# A nanobody against a Chloroflexota DeoR-type protein

The surface this nanobody covers is a patch of strands, bordered by helices and loops, on an HTH deoR-type domain-containing protein from Chloroflexota. Every structure and binding outcome here is a computer prediction, not a measurement.

Target: MKLTRQSKIRELVEDRGQISVIELNQLLSVSEATIRRDLEELAQMGWIRRAHGGAIKVERAEREPPILMRQQEQSAEKKRIGKTAASMVSKGQTIFLGSGSTVETIVPHIRHVEDLAVITNSVPVINQLAGLSNVEMIVIGGMLRQSELSMVGHIAEMAVREFRADLVFMGMRAIDAEHGFTSDFMPEATTDRAILQIAPHAVVVADHTKFGRVSTMFLAPVTAVRTIITDKALNATIVSELQDKGLAVHLV

Starting nanobody: EVQLQASGGGFVQPGGSLRLSCAASGYLSIFNVIGWFRQAPGKEREFVSAIETIGDATTYYADSVKGRFTISRDNSKNTVYLQMNSLRAEDTATYYCAPSRSANLVSRPSRYEYWGQGTQVTVSS

Numbering runs sequentially along each chain, not by an antibody scheme. At the start, the binder's CDR1 lies across target H201, R226, T227 and H250. CDR2 reaches target T84, S87, M88 and I229, and CDR3 meets the stretch from Q243 to A248. Each mutant is built on the best design so far, the incumbent, and compared with it. All substitutions are in the binder.

## CDR1 and the target's strands

What is your best estimate: does Y27N+A103S strengthen, weaken or preserve binding?

Result: it strengthens binding, by this estimate, and becomes the incumbent. Binder Y27 lay against target L167 and H201 and hydrogen-bonded to the D166 backbone. The smaller asparagine keeps only the H201 contact, while binder S29 gains a hydrogen bond to target T227. Position 103, in CDR3, has no steady contact either way. Removing the ring may let CDR1 settle better, though neither substitution is tested alone.

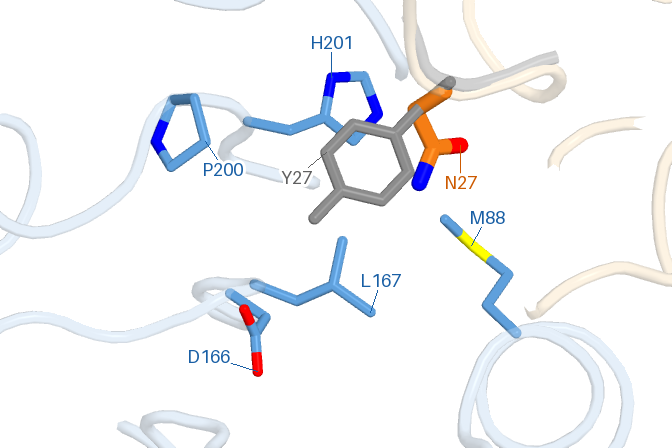
Y27N near target D166, L167 and H201, with the old side chain gray, the new one orange and target residues blue. The close-ups each come from a single predicted structure, whose polar contacts are dashed; the discussion ignores those that don't recur across predictions.

Could I30V+R111E weaken the interaction?

Result: unlikely; it is predicted to strengthen it, and both substitutions carry forward. Valine, one carbon smaller than isoleucine, still rests against target R226. CDR3 position 111 reverses its charge without steadily touching the target before or after. The contacts do not explain the gain.

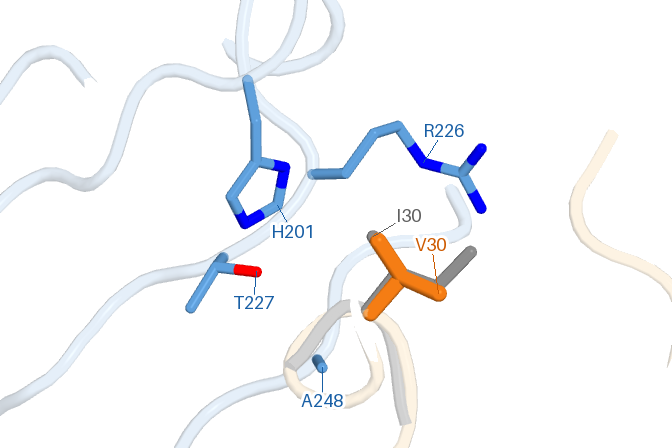
I30V beside target R226, with H201, T227 and A248.

Which binds more strongly, S29N+N32V or the incumbent?

Result: the incumbent, by a wide predicted margin. Binder S29 hydrogen-bonds to target H201 and T227, and through its backbone to T227 and H250. Asparagine loses all these bonds and touches only M88. At 32, valine contacts target A248, V249 and H250, but its side chain cannot replace asparagine's hydrogen bond to the V249 backbone. The added nonpolar contact seems a poor trade.

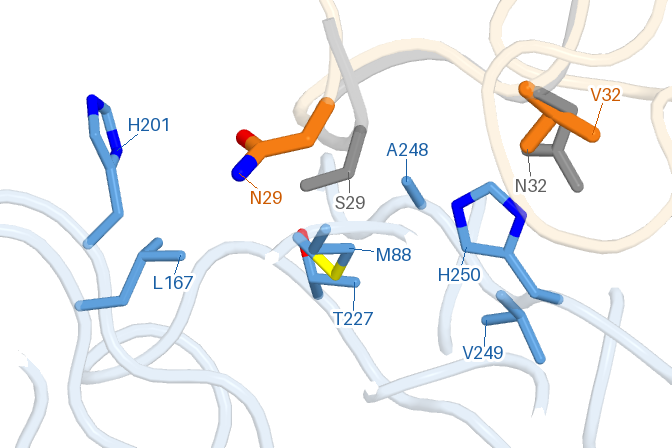
S29N+N32V among target M88, H201, T227, V249 and H250.

Does S29Y+F31W strengthen, weaken or preserve binding?

Result: it weakens binding greatly, by this estimate. Tyrosine at 29 spreads over target M88, L167 and H201, but of serine's hydrogen bonds only the backbone one to T227 survives. Binder N27 also loses H201. Tryptophan at 31 merely grazes target A248 and H250, as phenylalanine did. The likelier problem is a ring too large for the serine's place.

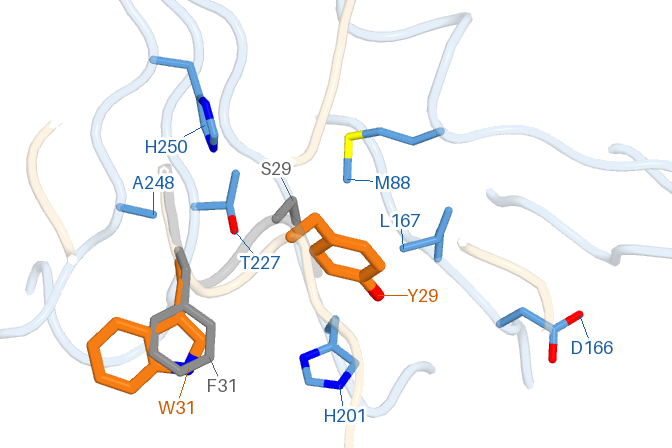
S29Y+F31W near target M88, L167, H201, A248 and H250.

## The CDR2 hydrophobic patch and the CDR1 rim

Could V30I+I54L weaken the interaction?

Result: yes, the prediction is weaker binding. Restored isoleucine at 30 still meets target R226, and leucine at 54 touches the same T84, M88, I229 and H250 as isoleucine did. Yet binder G55 loses its backbone hydrogen bond to target S87, N32 loses H250 and R101 loses A248. Leucine branches farther from the backbone, which may shift its neighbours.

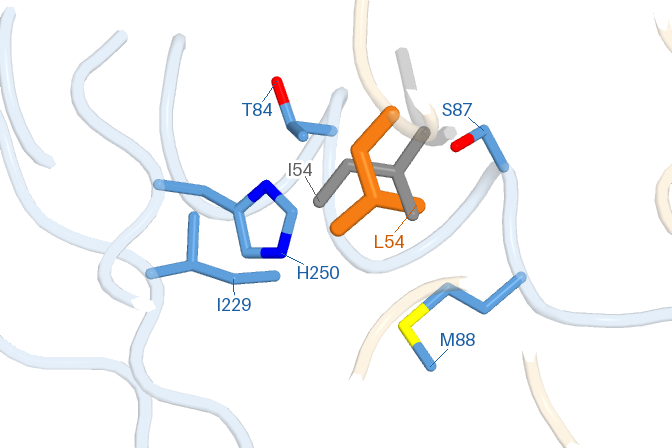
I54L against target T84, S87, M88, I229 and H250.

How does F31Y+V106T rank against the incumbent?

Result: the mutant appears stronger in the prediction and becomes the incumbent. Tyrosine at 31 only brushes target A248 and H250, like phenylalanine, and CDR3 position 106 makes no steady contact as either residue. Both substitutions introduce a hydroxyl, which may suit exposed positions, but no new contact accounts for the improvement.

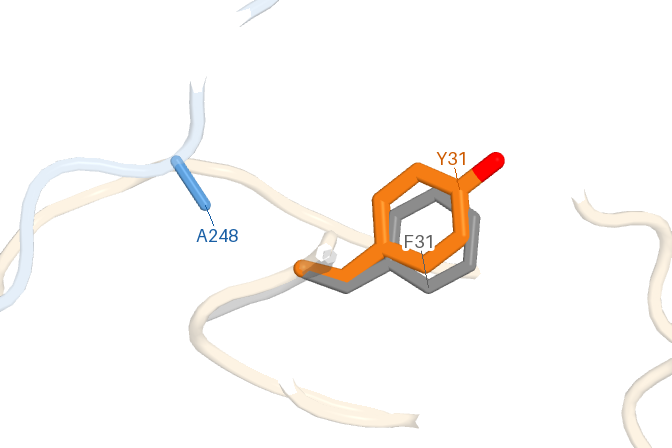
F31Y beside target A248.

Would you expect V30S+Y31K to strengthen, weaken or preserve binding?

Result: it weakens binding sharply, by this estimate. The mutant cannot be placed reliably on the target, so its contacts are unknown. Serine removes the nonpolar side chain that met target R226, and lysine puts a positive charge in the same neighbourhood as that arginine. Either could be costly.

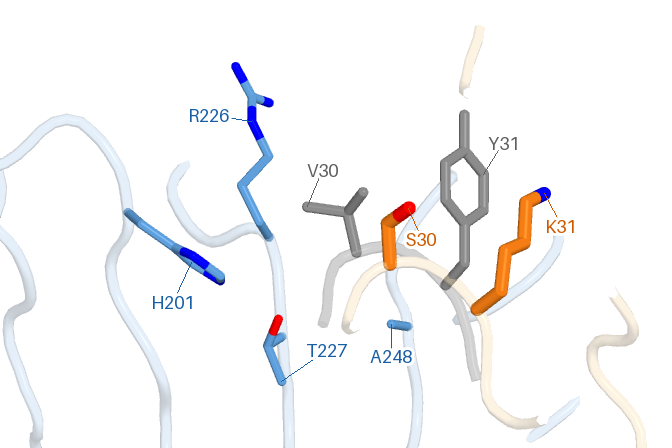
V30S+Y31K near target H201, R226, T227 and A248.

Could T53H+I54L weaken the interaction?

Result: yes, it is expected to weaken it severely, and no dependable pose emerges. Binder T53 just reaches target H250, while I54 occupies the patch beside it. The earlier I54L mutant kept its pose, so the bulkier histidine may add a problem of its own, though the two mutants differ elsewhere too.

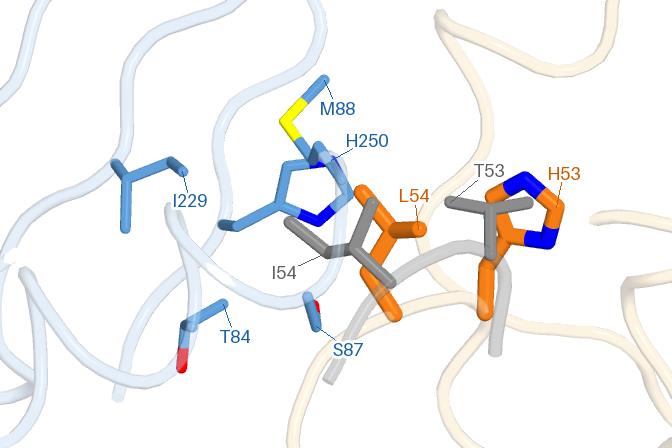
T53H+I54L near target T84, M88, I229 and H250.

## Around target Q243 and V249

Rank N32Y+S103G against the incumbent: which binds more strongly?

Result: the incumbent is predicted to be far stronger, and the mutant's placement is uncertain. Tyrosine replaces the compact amide that bonds to the target V249 backbone. Glycine removes a serine that now skims target V239, Q243, V249 and L251, and may loosen CDR3. Their separate effects cannot be told apart.

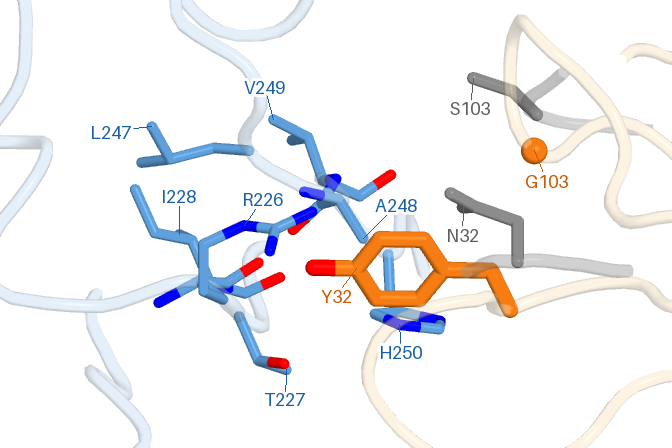
N32Y+S103G laid onto the earlier design's pose, near target A248, V249 and H250.

Does N27G+R101N strengthen, weaken or preserve binding?

Result: it weakens binding greatly, by this estimate. Binder R101 lies along target G246 and A248 and hydrogen-bonds to the backbones of Q243 and G246. Asparagine, probably too short to do this, keeps only the bond from its own backbone to Q243. Glycine at 27 gives up target H201, and binder S29 no longer nestles against T227.

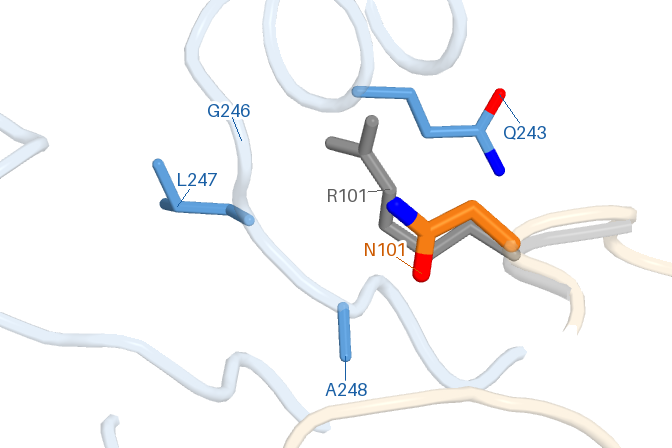
R101N beside target Q243, G246, L247 and A248.

Could N27Q+S103F weaken the interaction?

Result: yes, and the predicted loss is large. Both side chains gain contact: glutamine adds target L167 to H201, and phenylalanine presses against V239, Q243 and L251. However, binder S29 loses its hydrogen bond to H201 and its close fit with T227, and R101 loses its bond to the Q243 backbone. Extra bulk at the edges may pull these residues out of place.

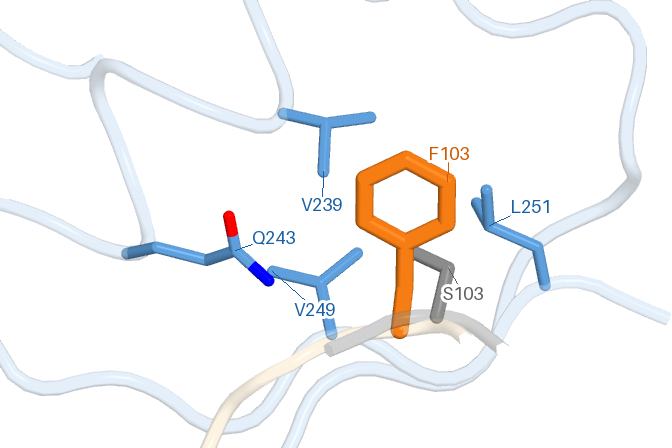
S103F against target V239, Q243, V249 and L251.

Which binds more strongly, I54N+S103Y or the incumbent?

Result: the incumbent, by far, in the prediction; the mutant has no trustworthy pose. Asparagine brings a polar amide to the position that meets target M88 and I229, likely giving up hydrophobic burial. Tyrosine again puts a ring at 103, where serine makes only light contact. Either could contribute.

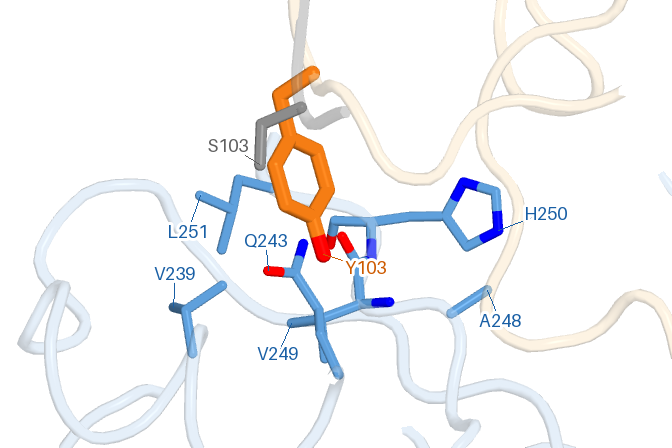
S103Y laid onto the earlier design's pose, near target V239, Q243, V249 and L251.

What is your estimate for Y31W+N32E: stronger, weaker or unchanged binding?

Result: much weaker, by this estimate. Tryptophan stays at the fringe of target A248 and H250. Glutamate retains a hydrogen bond to the V249 backbone, adds one to Q243 and touches A248, V249 and H250, while binder R101 loses A248. The contacts alone hardly explain so large a drop; partly burying a negative charge may be the cost.

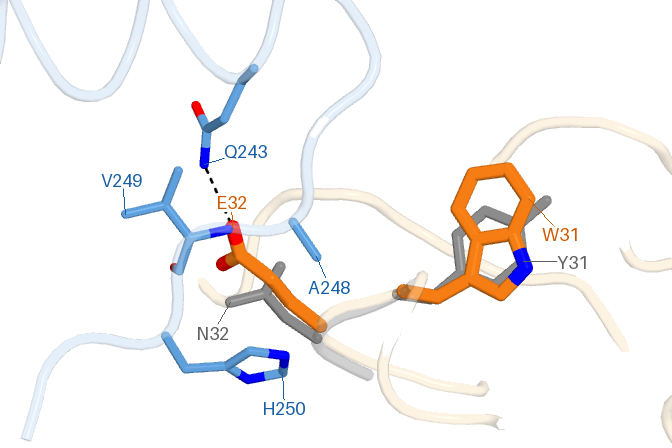
Y31W+N32E near target Q243, A248, V249 and H250.

## Across the three loops

Could I54L+R101K weaken the interaction?

Result: yes, it likely does, according to the prediction. Leucine again keeps isoleucine's target partners. Lysine preserves the positive charge at 101 but, like asparagine, holds only the bond from its backbone to target Q243. Arginine's other contacts therefore seem to depend on its guanidinium group rather than charge alone, although I54L may share in the loss.

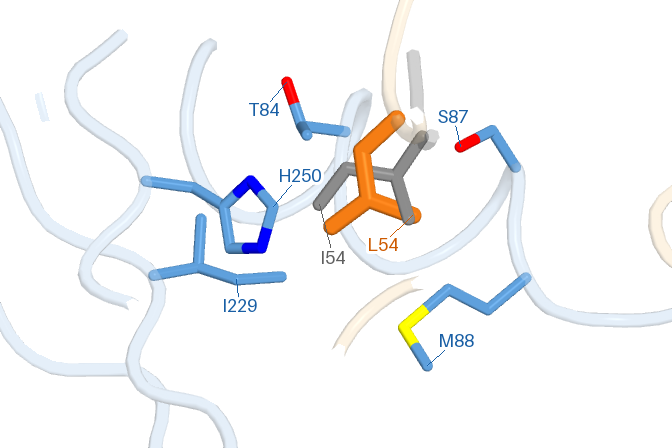
I54L among target T84, S87, M88, I229 and H250.

How does Y31T+N32H rank against the incumbent?

Result: the incumbent is modelled as far stronger, and the mutant's pose shifts. Threonine at 31 has no steady contact. Histidine at 32 abandons the target V249 backbone, bonding to T227 and leaning on A248. Binder S29 trades its bond to H201 and its backbone bond to T227 for one to the M88 backbone, and V30 takes over N27's contact with H201. This suggests N32 helps hold CDR1 in register.

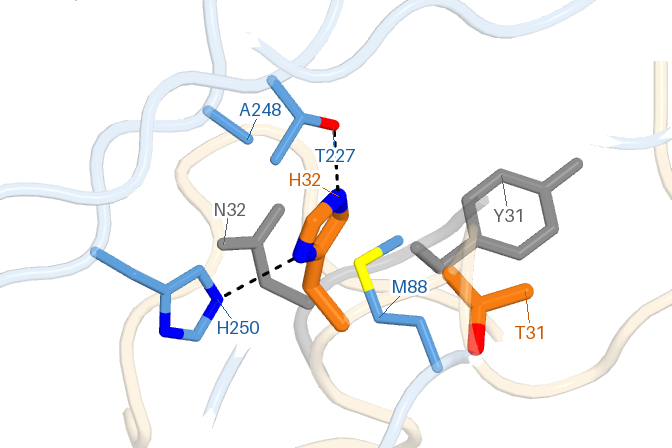
Y31T+N32H near target M88, T227, A248 and H250, with the old binder laid onto the new pose.

Does V30A+I54F strengthen, weaken or preserve binding?

Result: it weakens binding greatly, by this estimate, leaving no reliable pose to inspect. Alanine offers less surface to target R226 than valine. Phenylalanine is hydrophobic, but its rigid ring may not fit where isoleucine sits between target M88, I229 and H250.

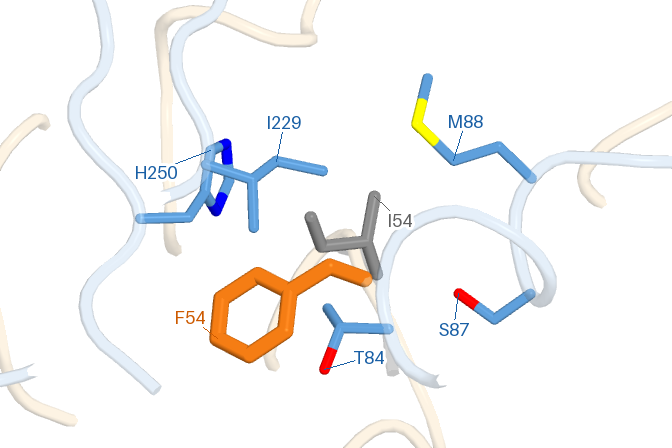
I54F laid onto the earlier design's pose, among target T84, M88, I229 and H250.

Could S29G+Y31Q weaken the interaction?

Result: yes, it is predicted to weaken it substantially. Glycine keeps the backbone hydrogen bonds to target T227 and H250 but loses serine's side-chain bonds to H201 and T227 and its contact with M88. Glutamine at 31 remains peripheral. Binder V30 gains H201, but R101 loses its bonds to the Q243 and G246 backbones and its contact with A248. Backbone bonds at 29 appear insufficient without the hydroxyl.

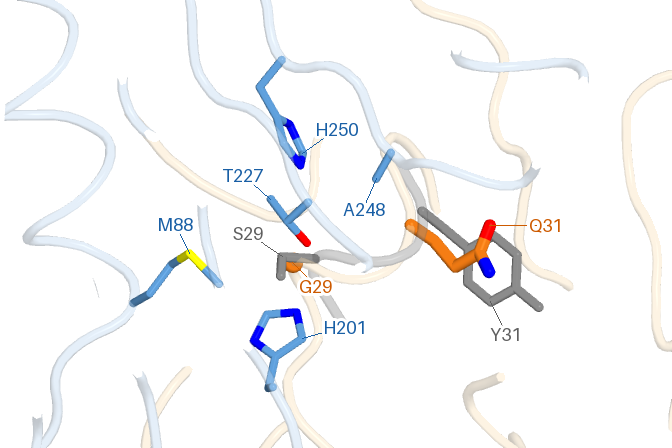
S29G+Y31Q near target M88, H201, T227, A248 and H250.

## What this target wants

The best design carries Y27N+I30V+F31Y+A103S+V106T+R111E. It is predicted to bind far better than the start, with a confidently modelled interface that also includes a salt bridge from binder framework residue E1 to target R226.

Final nanobody: EVQLQASGGGFVQPGGSLRLSCAASGNLSVYNVIGWFRQAPGKEREFVSAIETIGDATTYYADSVKGRFTISRDNSKNTVYLQMNSLRAEDTATYYCAPSRSSNLTSRPSEYEYWGQGTQVTVSS

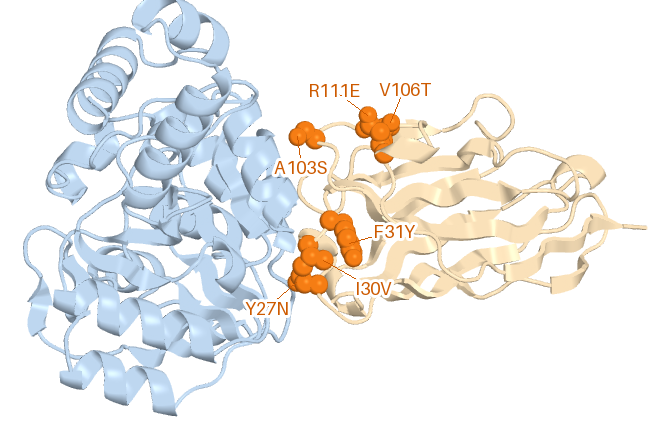
The final complex, with the target pale blue, the binder pale orange and the side chains that differ from the start as orange spheres.

Substitutions came in pairs, so preferences at single positions are inferences. The predictions favor keeping the binder's original core: a small hydroxyl at S29 for target H201 and T227, a compact neutral amide at N32 for the V249 backbone, and arginine at 101 for the Q243 and G246 backbones. They also favor the branched hydrophobic I54 against target T84, M88, I229 and H250, with G55 bonding to S87.

Around that core, they favor modest side chains: asparagine at 27, valine at 30 and serine at 103, with tyrosine at the lightly touching position 31. T106 and E111 accompany gains without steady target contact. The predictions disfavor rings at 29, 32, 54 and 103, a negative charge at 32, and small polar replacements or alanine at 30. Above all, they argue against adding contact at the expense of the existing hydrogen bonds.